The starting design is a 124-residue nanobody directed at a MarR-family DNA-binding transcriptional regulator from Burkholderiaceae.

Target sequence: MSTKPTADNINDDLVGQVDQSELLDLLGYNVRRAYLVIQAHFDMQMEKLEVRQADFAVLSTLRRNPGINQKSLAEALAIAPPNLATLLDRLESAGLLARQRSTGDKRIQLVSLTPQGTKLHTQAVKAARKADEAAVHRLSSDERDQLRLLLSKIFQD

Starting binder sequence: EVQLLESGGGEVQPGGSLRLSCAASGFTLGDDIMSWYRQAPGKQREWVSTIDSEGTIAYAESVKGRFTISRDNAKNTLYLQMSSLRAEDTAVYYCARWEEDGNIISIPELGDVWGQGTLVTVKP

The predicted pose of the binder on its target:
Amino acid sequence: MSTKPTADNINDDLVGQVDQSELLDLLGYNVRRAYLVIQAHFDMQMEKLEVRQADFAVLSTLRRNPGINQKSLAEALAIAPPNLATLLDRLESAGLLARQRSTGDKRIQLVSLTPQGTKLHTQAVKAARKADEAAVHRLSSDERDQLRLLLSKIFQD
Amino acid sequence: EVQLLESGGGEVQPGGSLRLSCAASGFTLGDDIMSWYRQAPGKQREWVSTIDSEGTIAYAESVKGRFTISRDNAKNTLYLQMSSLRAEDTAVYYCARWEEDGNIISIPELGDVWGQGTLVTVKP
């Protein structure tokens, strides 16, 4: 007689019965799982605006750094320069940002939001904040502040 | 009914000038963000210039120094003065409204009211 009946112990394949203890001991896996939840809420809230995450990152950075040069923008966002150029072309054609050449070196392009780009950013920030609150609703205000601090210790030098 | 009607397009030689008009009805043009866009045959629509309710103006790099956006609030009309025209400026030109106090603006649906467009042709 089997002491490990296959029917009772093996029939469940639900996530709660899969042993992930080794993975869940790793901070990196927990960060990835938390990120997936946060990102899903972000995508849901941005759907009506049709703002992609890369679009929002550009708009947000320009809002705080008007006239940033394109090279610095690529470095700040960790975006390969050809990919940033394509993204900026699309956003400028939509009228959300303007580029102008530097007076000192015409190879340098400075980037800033247009009035309608600022308006879209304001709406996108509201959507992003709503998504963030929904994703982390189980955390207290103090826990959210502590989590932000702890995460920054990992990636800031 | 909210409407925008462009006029003033036509054929010009390279280096020539045109003035486009956009007559607005059903709303006060000076209260909103107003823009010019253009679309060359077979190409995607591209932004040209914007003026907001506070008079803040922006231009696409390709037209800066050659085009001037303005408005006349008494006539409820938006203008685009184009000079030093080049072959690449050939397009249908549209005016558009971005309601200042309005709802969410999505990137694919820029502006909530559009005109029918006016054709500008710069001869090769």
């Amino acid at each position: 007689m089997s002491t490990k009946p296959t029917a009772d112990n093996i029939n469940d394949d639900l996530v709660g019965q899969v042993d992930q203890s080794e993975l869940l001991d790793l901070l990196g896996y927990n960060v990835r799982r938390a990120y997936l939840v946060i990102q899903a809420h972000f995508d849901m809230q941005m759907e009506k605006l049709e703002v992609r995450q890369a679009d929002f990152a550009v708009l947000s950075t320009l809002r705080r750094n008007p006239g940033i040069n394109q090279k610095s923008l690529a470095e700040a966002l960790a975006i390969a320069p050809p990919n940033l150029a394509t993204l900026l072309d699309r956003l400028e054609s939509a009228g959300l940002l303007a580029r102008q050449r530097s007076t000192g070196d015409k190879r340098i392009q400075l980037v800033s939001l247009t009035p309608q780009g600022t308006k879209l950013h304001t709406q996108a920030v509201k959507a992003a904040r709503k998504a963030d609150e929904a994703a982390v609703h189980r955390l207290s205000s103090d826990e959210r502040d502590q989590l932000r601090l702890l995460l920054s210790k990992i990636f800031q030098d | 009914e909210v409407q925008l009607l462009e006029s003033g397009g036509g054929e010009v030689q390279p280096g020539g000038s045109l003035r486009l008009s956009c007559a607005a009805s059903g709303f006060t043009l000076g209260d909103d963000i107003m823009s010019w866009y253009r679309q060359a045959p077979g190409k995607q629509r591209e932004w040209v210039s914007t003026i907001d309710s506070e008079g803040t103006i922006a231009y696409a790099e390709s037209v800066k120094g050659r085009f001037t956006i303005s408005r006349d609030n008494a006539k409820n009309t938006l203008y685009l003065q184009m000079s030093s025209l080049r072959a690449e400026d050939t397009a249908v030109y549209y005016c558009a409204r971005w309601e200042e106090d309005g709802n969410i603006i999505s990137i694919p649906e820029l502006g909530d009211v559009w005109g029918q467009g006016t054709l500008v042709t710069v001869k090769p």

All structures and binding outcomes here are computed, not measured. Residues are numbered sequentially along each chain, without an antibody numbering scheme.

The binder uses all three CDRs and part of its framework. Its I33 in CDR1 and T50, D52 and T56 in CDR2 gather around target P115, with I33 and T50 also reaching Q116. Framework W47 lies against target E92, G95, A98 and T114, while binder Y37, E61 and K64 add hydrogen bonds. In CDR3, I107 makes a backbone hydrogen bond with target L49 and rests on nonpolar V51, L96 and L120.

Each mutant is made from, and compared with, the best design so far, called the reference.

## Mutant 1: N103Y

Binder N103, in CDR3, has no lasting contact with the target. Once N103Y is made, the predicted interaction is weakened. The mutant cannot be placed reliably on the target, and with no contact to lose at this position, the contacts do not explain the drop. The starting design remains the reference.

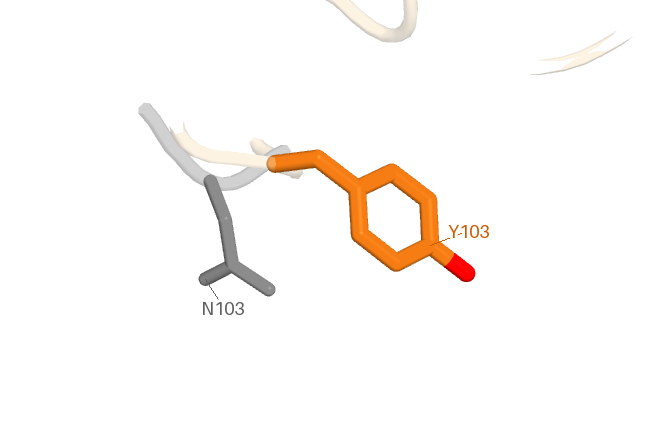
N103Y is shown with the old side chain gray and the new one orange; target residues, blue in close-ups, are too distant to appear. Only one of the repeated predictions is pictured each time, with dashes for its possible hydrogen bonds; a bond that most other predictions lack is treated as absent in the text.

## Mutant 2: T50I

Binder T50, in CDR2, touches target P115 and Q116 and hydrogen-bonds to the latter. For T50I, predicted binding is lower, so threonine stays. No dependable bound arrangement emerges. Isoleucine keeps the branched shape but is larger and has no hydroxyl, so it probably gives up the bond to Q116.

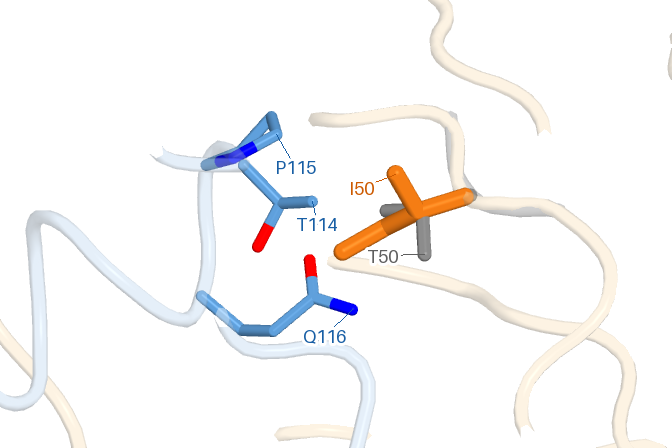
T50I is overlaid on the earlier design's pose, beside target T114, P115 and Q116.

## Mutant 3: D52N

Binder D52, also in CDR2, rests against target P115. With D52N present, the binder's hold is predicted to loosen, and the mutation is set aside. The new contacts are uncertain. Since asparagine is nearly the same size as aspartate, the negative charge or hydrogen-bonding pattern may matter, though a contact with proline does not show why.

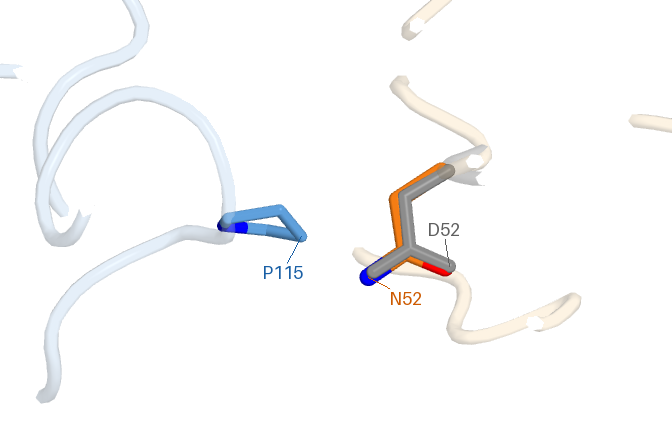
D52N is superimposed on the earlier design's pose, next to target P115.

## Mutant 4: T50N

This mutation puts an amide in place of the binder threonine that meets target P115 and Q116. With T50N, the binder is expected to bind less tightly, and the reference is unchanged. Its placement is again unclear. Both a nonpolar and a polar replacement fall short, which suggests that the site suits threonine's particular combination of compact shape and hydroxyl.

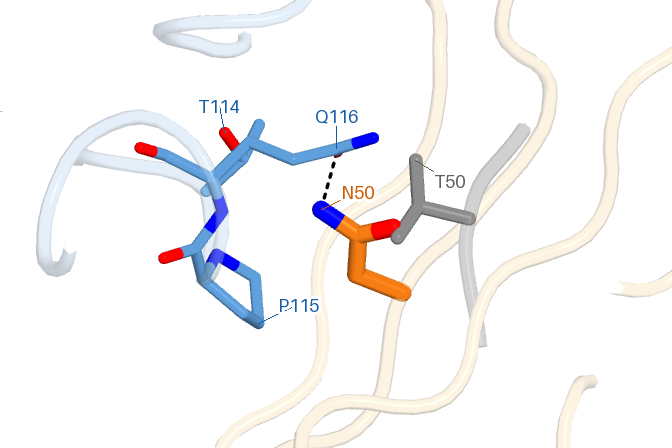
T50N is shown with target T114, P115 and Q116.

## Mutant 5: Y59H

Binder Y59, in CDR2, only grazes target A98. Once Y59H is made, the modelled interaction is about the same, and the mutation is not kept. Histidine grazes A98 too, while binder I104 loses its contact with target Q123. So marginal a position can probably accept either ring.

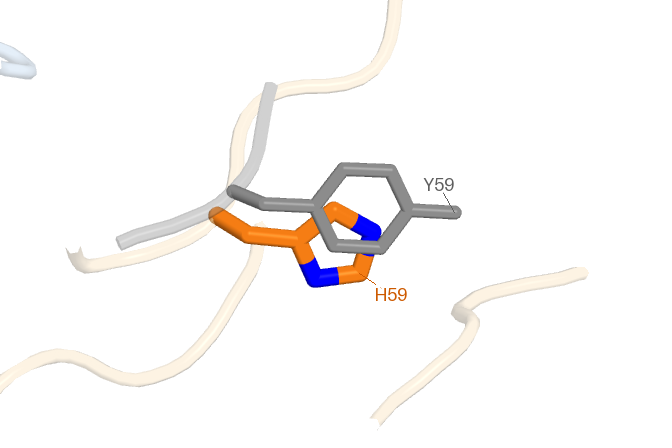
Y59H is shown with no target residue near enough to draw.

## Mutant 6: S106L

Binder S106, in CDR3, lies against target L49. For S106L, computed binding is lower, so serine stays. The mutant has no well-defined position on the target. Leucine might seem a natural partner for L49, but its bulk may disturb the neighbouring backbone bond made by binder I107.

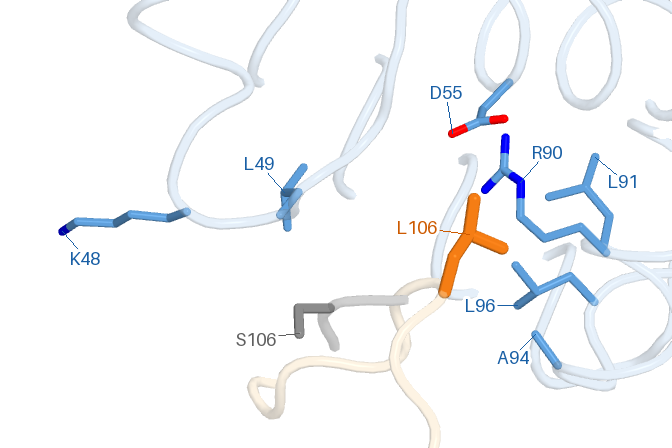
S106L is overlaid on the earlier design's pose, among target residues including K48, L49, D55 and L96.

## Mutant 7: I33K

Binder I33, in CDR1, covers target P115 and Q116. With I33K present, the hold on the target is predicted to loosen, and the reference stands. No trustworthy contacts can be assigned. Lysine likely fits the proline ring less well than a compact nonpolar side chain does, and it may bring positive charge near target K119.

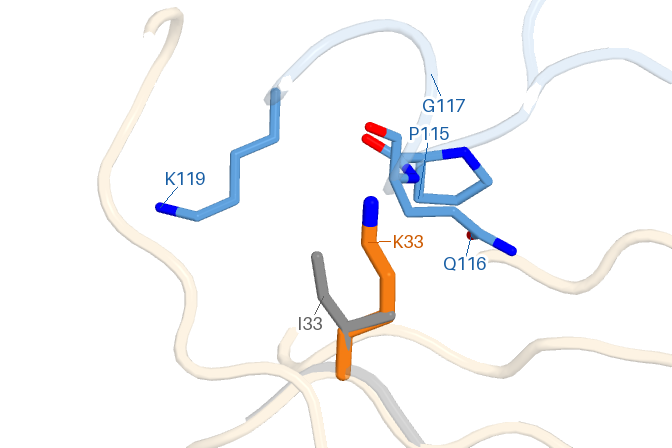
I33K is superimposed on the earlier design's pose, with target P115, Q116, G117 and K119.

## Mutant 8: N103E

Here binder N103, which lacks a steady partner on the target, becomes acidic. With N103E, the binder is expected to bind more tightly, and this mutant becomes the reference.

The glutamate only brushes target K48 and Q123, but other CDR3 contacts appear: binder W98 with target K119, binder I107 with target E50, and binder L110 with target L96. Attraction to K48, which neither asparagine nor tyrosine can supply through charge, may help seat the loop.

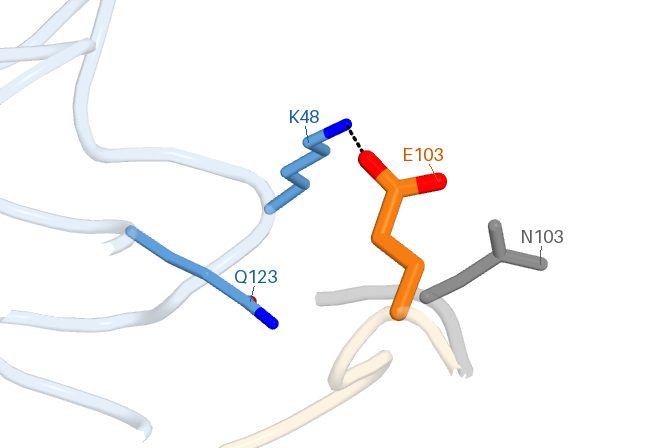
N103E is shown with target K48 and Q123.

## Mutant 9: W98T

In the N103E reference, binder W98 of CDR3 leans on target Q116 and K119. Once W98T is made, the predicted interaction is greatly weakened, and the reference keeps tryptophan. The mutant cannot be positioned with any certainty. In this version of the loop, the large ring may provide support that threonine cannot replace.

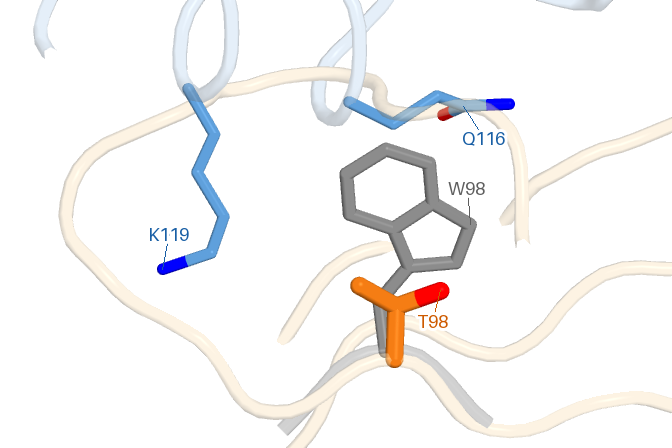
W98T is overlaid on the earlier design's pose, beside target Q116 and K119.

## Mutant 10: L110Y

Binder L110, in CDR3, touches target A94 and L96. For L110Y, predicted binding is roughly steady, so leucine stays.

Tyrosine keeps both contacts and reaches target L120. Elsewhere, the backbone of binder E99 gains a hydrogen bond to target K119, while binder I107 loses target L96. The patch seems to have room for a ring, with gains and losses roughly cancelling.

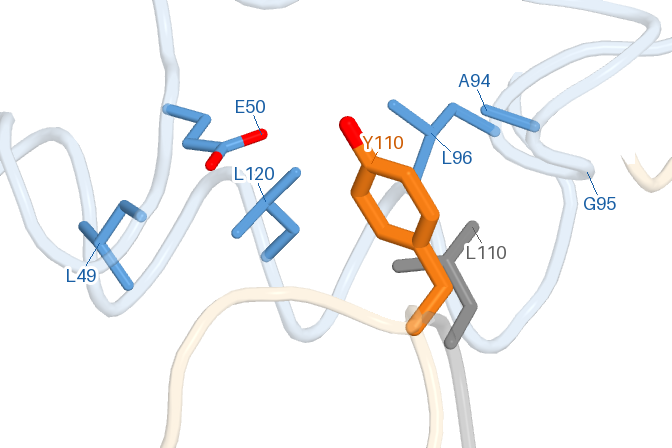
L110Y is shown among target residues including A94, G95, L96 and L120.

## Mutant 11: S106Y

In the current reference, binder S106 makes only glancing contact with target K48 and E50. With S106Y present, the binder's hold is predicted to loosen sharply, and the mutation is dropped. No reliable complex emerges. Taken with S106L, this suggests that the position needs a small side chain, even when its own contacts are light.

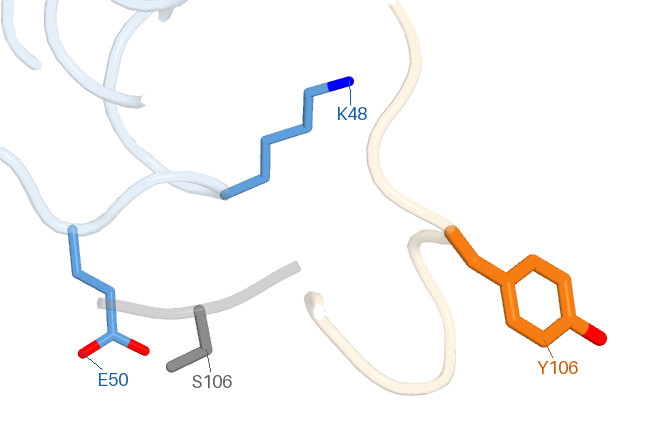
S106Y is superimposed on the earlier design's pose, near target K48 and E50.

## Mutant 12: P108R

Binder P108, in CDR3, sits against target E50. With P108R, the binder is expected to bind more tightly, and N103E/P108R becomes the reference.

Arginine keeps the contact and adds a salt bridge to E50, while binder S106 settles against target L49 again. The charge pair is the likely source of the gain, apparently outweighing any repulsion from nearby target R52.

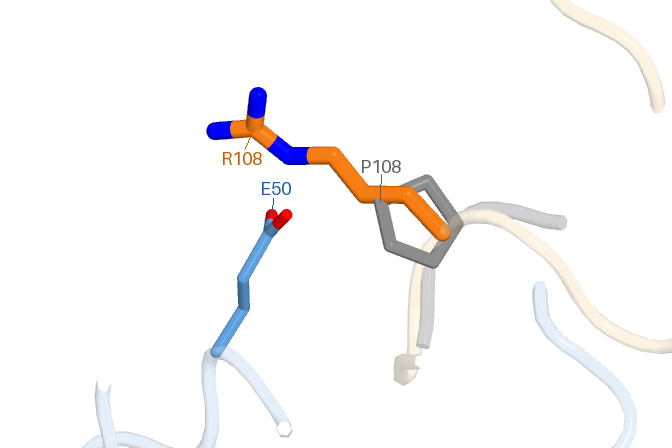
P108R is shown with target E50.

## Mutant 13: W98T

W98T is now made in the N103E/P108R reference, where binder W98 touches target Q116. Once it is made, the predicted interaction is greatly strengthened, and the mutation is carried forward.

Threonine lies against target K119. Binder I33 gains contact with target Q116 and binder I107 with target V51 and D55, although binder L110 loses target A94. This mutant differs from mutant 9 only by P108R, so the effect of W98T depends on position 108. Perhaps, with the salt bridge securing CDR3, a smaller residue lets the loop settle closer. A mutation's outcome in one background need not carry over to another.

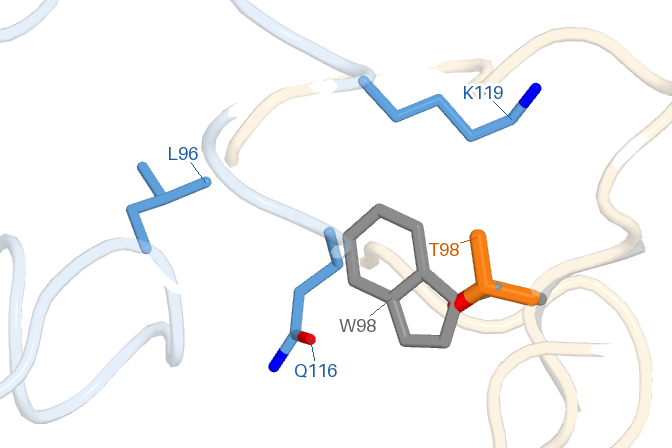
W98T is shown with target L96, Q116 and K119.

## Mutant 14: E99R

Binder E99, in CDR3, hydrogen-bonds through its backbone to target K119. For E99R, computed binding is about level, and glutamate stays. Arginine makes the same bond. Reversing the charge probably matters little because the contact belongs to the main chain.

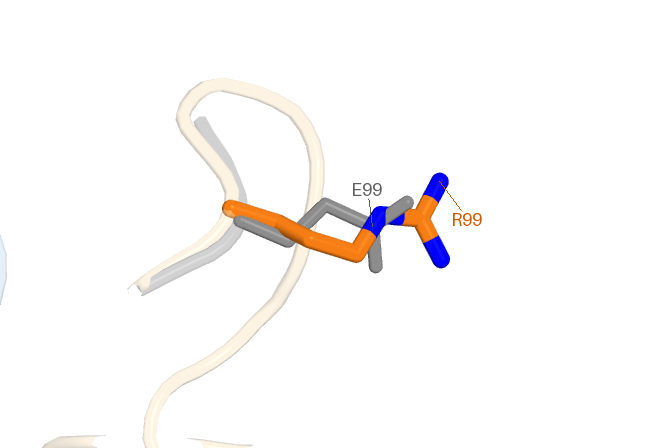
E99R is shown with no target residue within drawing distance.

## Mutant 15: L110G

Binder L110 now rests on target G95, L96 and Q116. With L110G present, the hold is predicted to loosen greatly, so leucine is retained.

Glycine keeps no steady contact. Binder I33 also loses target Q116, and binder T56 loses target P115. Since tyrosine is tolerated in an earlier reference, hydrophobic bulk here probably both fills the patch and steadies the wider interface.

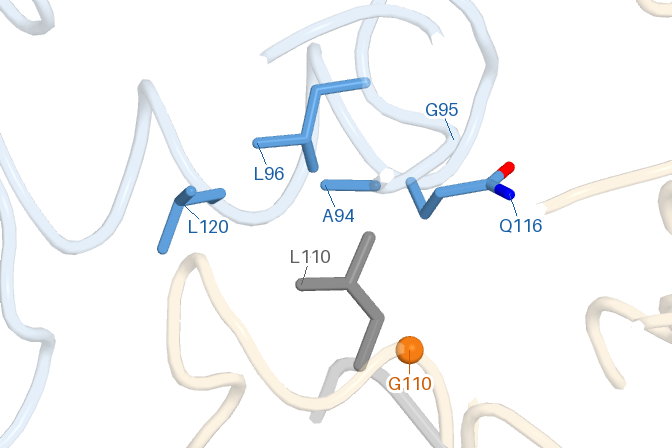
L110G is shown with target A94, G95, L96, Q116 and L120.

## What the target asks of a binder

The best design overall is W98T/N103E/P108R. It has a confidently modelled interface and is predicted to bind far better than the starting design.

Final binder sequence: EVQLLESGGGEVQPGGSLRLSCAASGFTLGDDIMSWYRQAPGKQREWVSTIDSEGTIAYAESVKGRFTISRDNAKNTLYLQMSSLRAEDTAVYYCARTEEDGEIISIRELGDVWGQGTLVTVKP

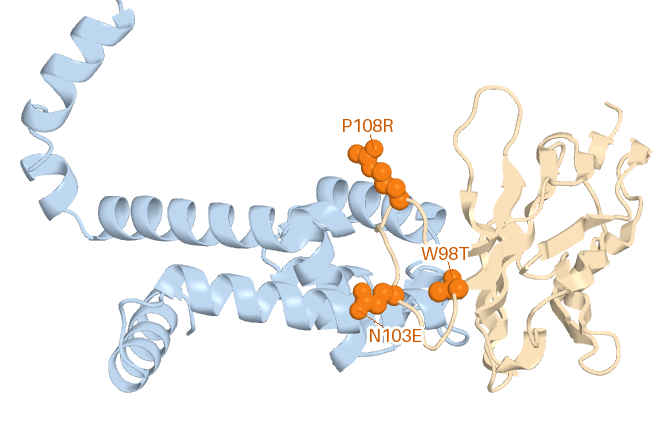
The final complex is shown with the target pale blue, the binder pale orange and the side chains of W98T/N103E/P108R as orange spheres.

The predictions favor keeping nonpolar I33, hydroxyl-bearing T50 and acidic D52 on the binder, around target P115 and Q116. Binder W47 and I107 make broad contacts in both the starting and final models, though neither is tested by mutation.

In CDR3, the predictions favor glutamate at 103, arginine at 108 facing target E50, and a large hydrophobic side chain at 110 against target L96. Threonine at 98, beside target K119, is favored only with R108 present. Binder positions 59 and 99 tolerate the replacements tried. The changes to avoid are lysine at 33, isoleucine or asparagine at 50, asparagine at 52, tyrosine at 103, bulky residues at 106 and glycine at 110.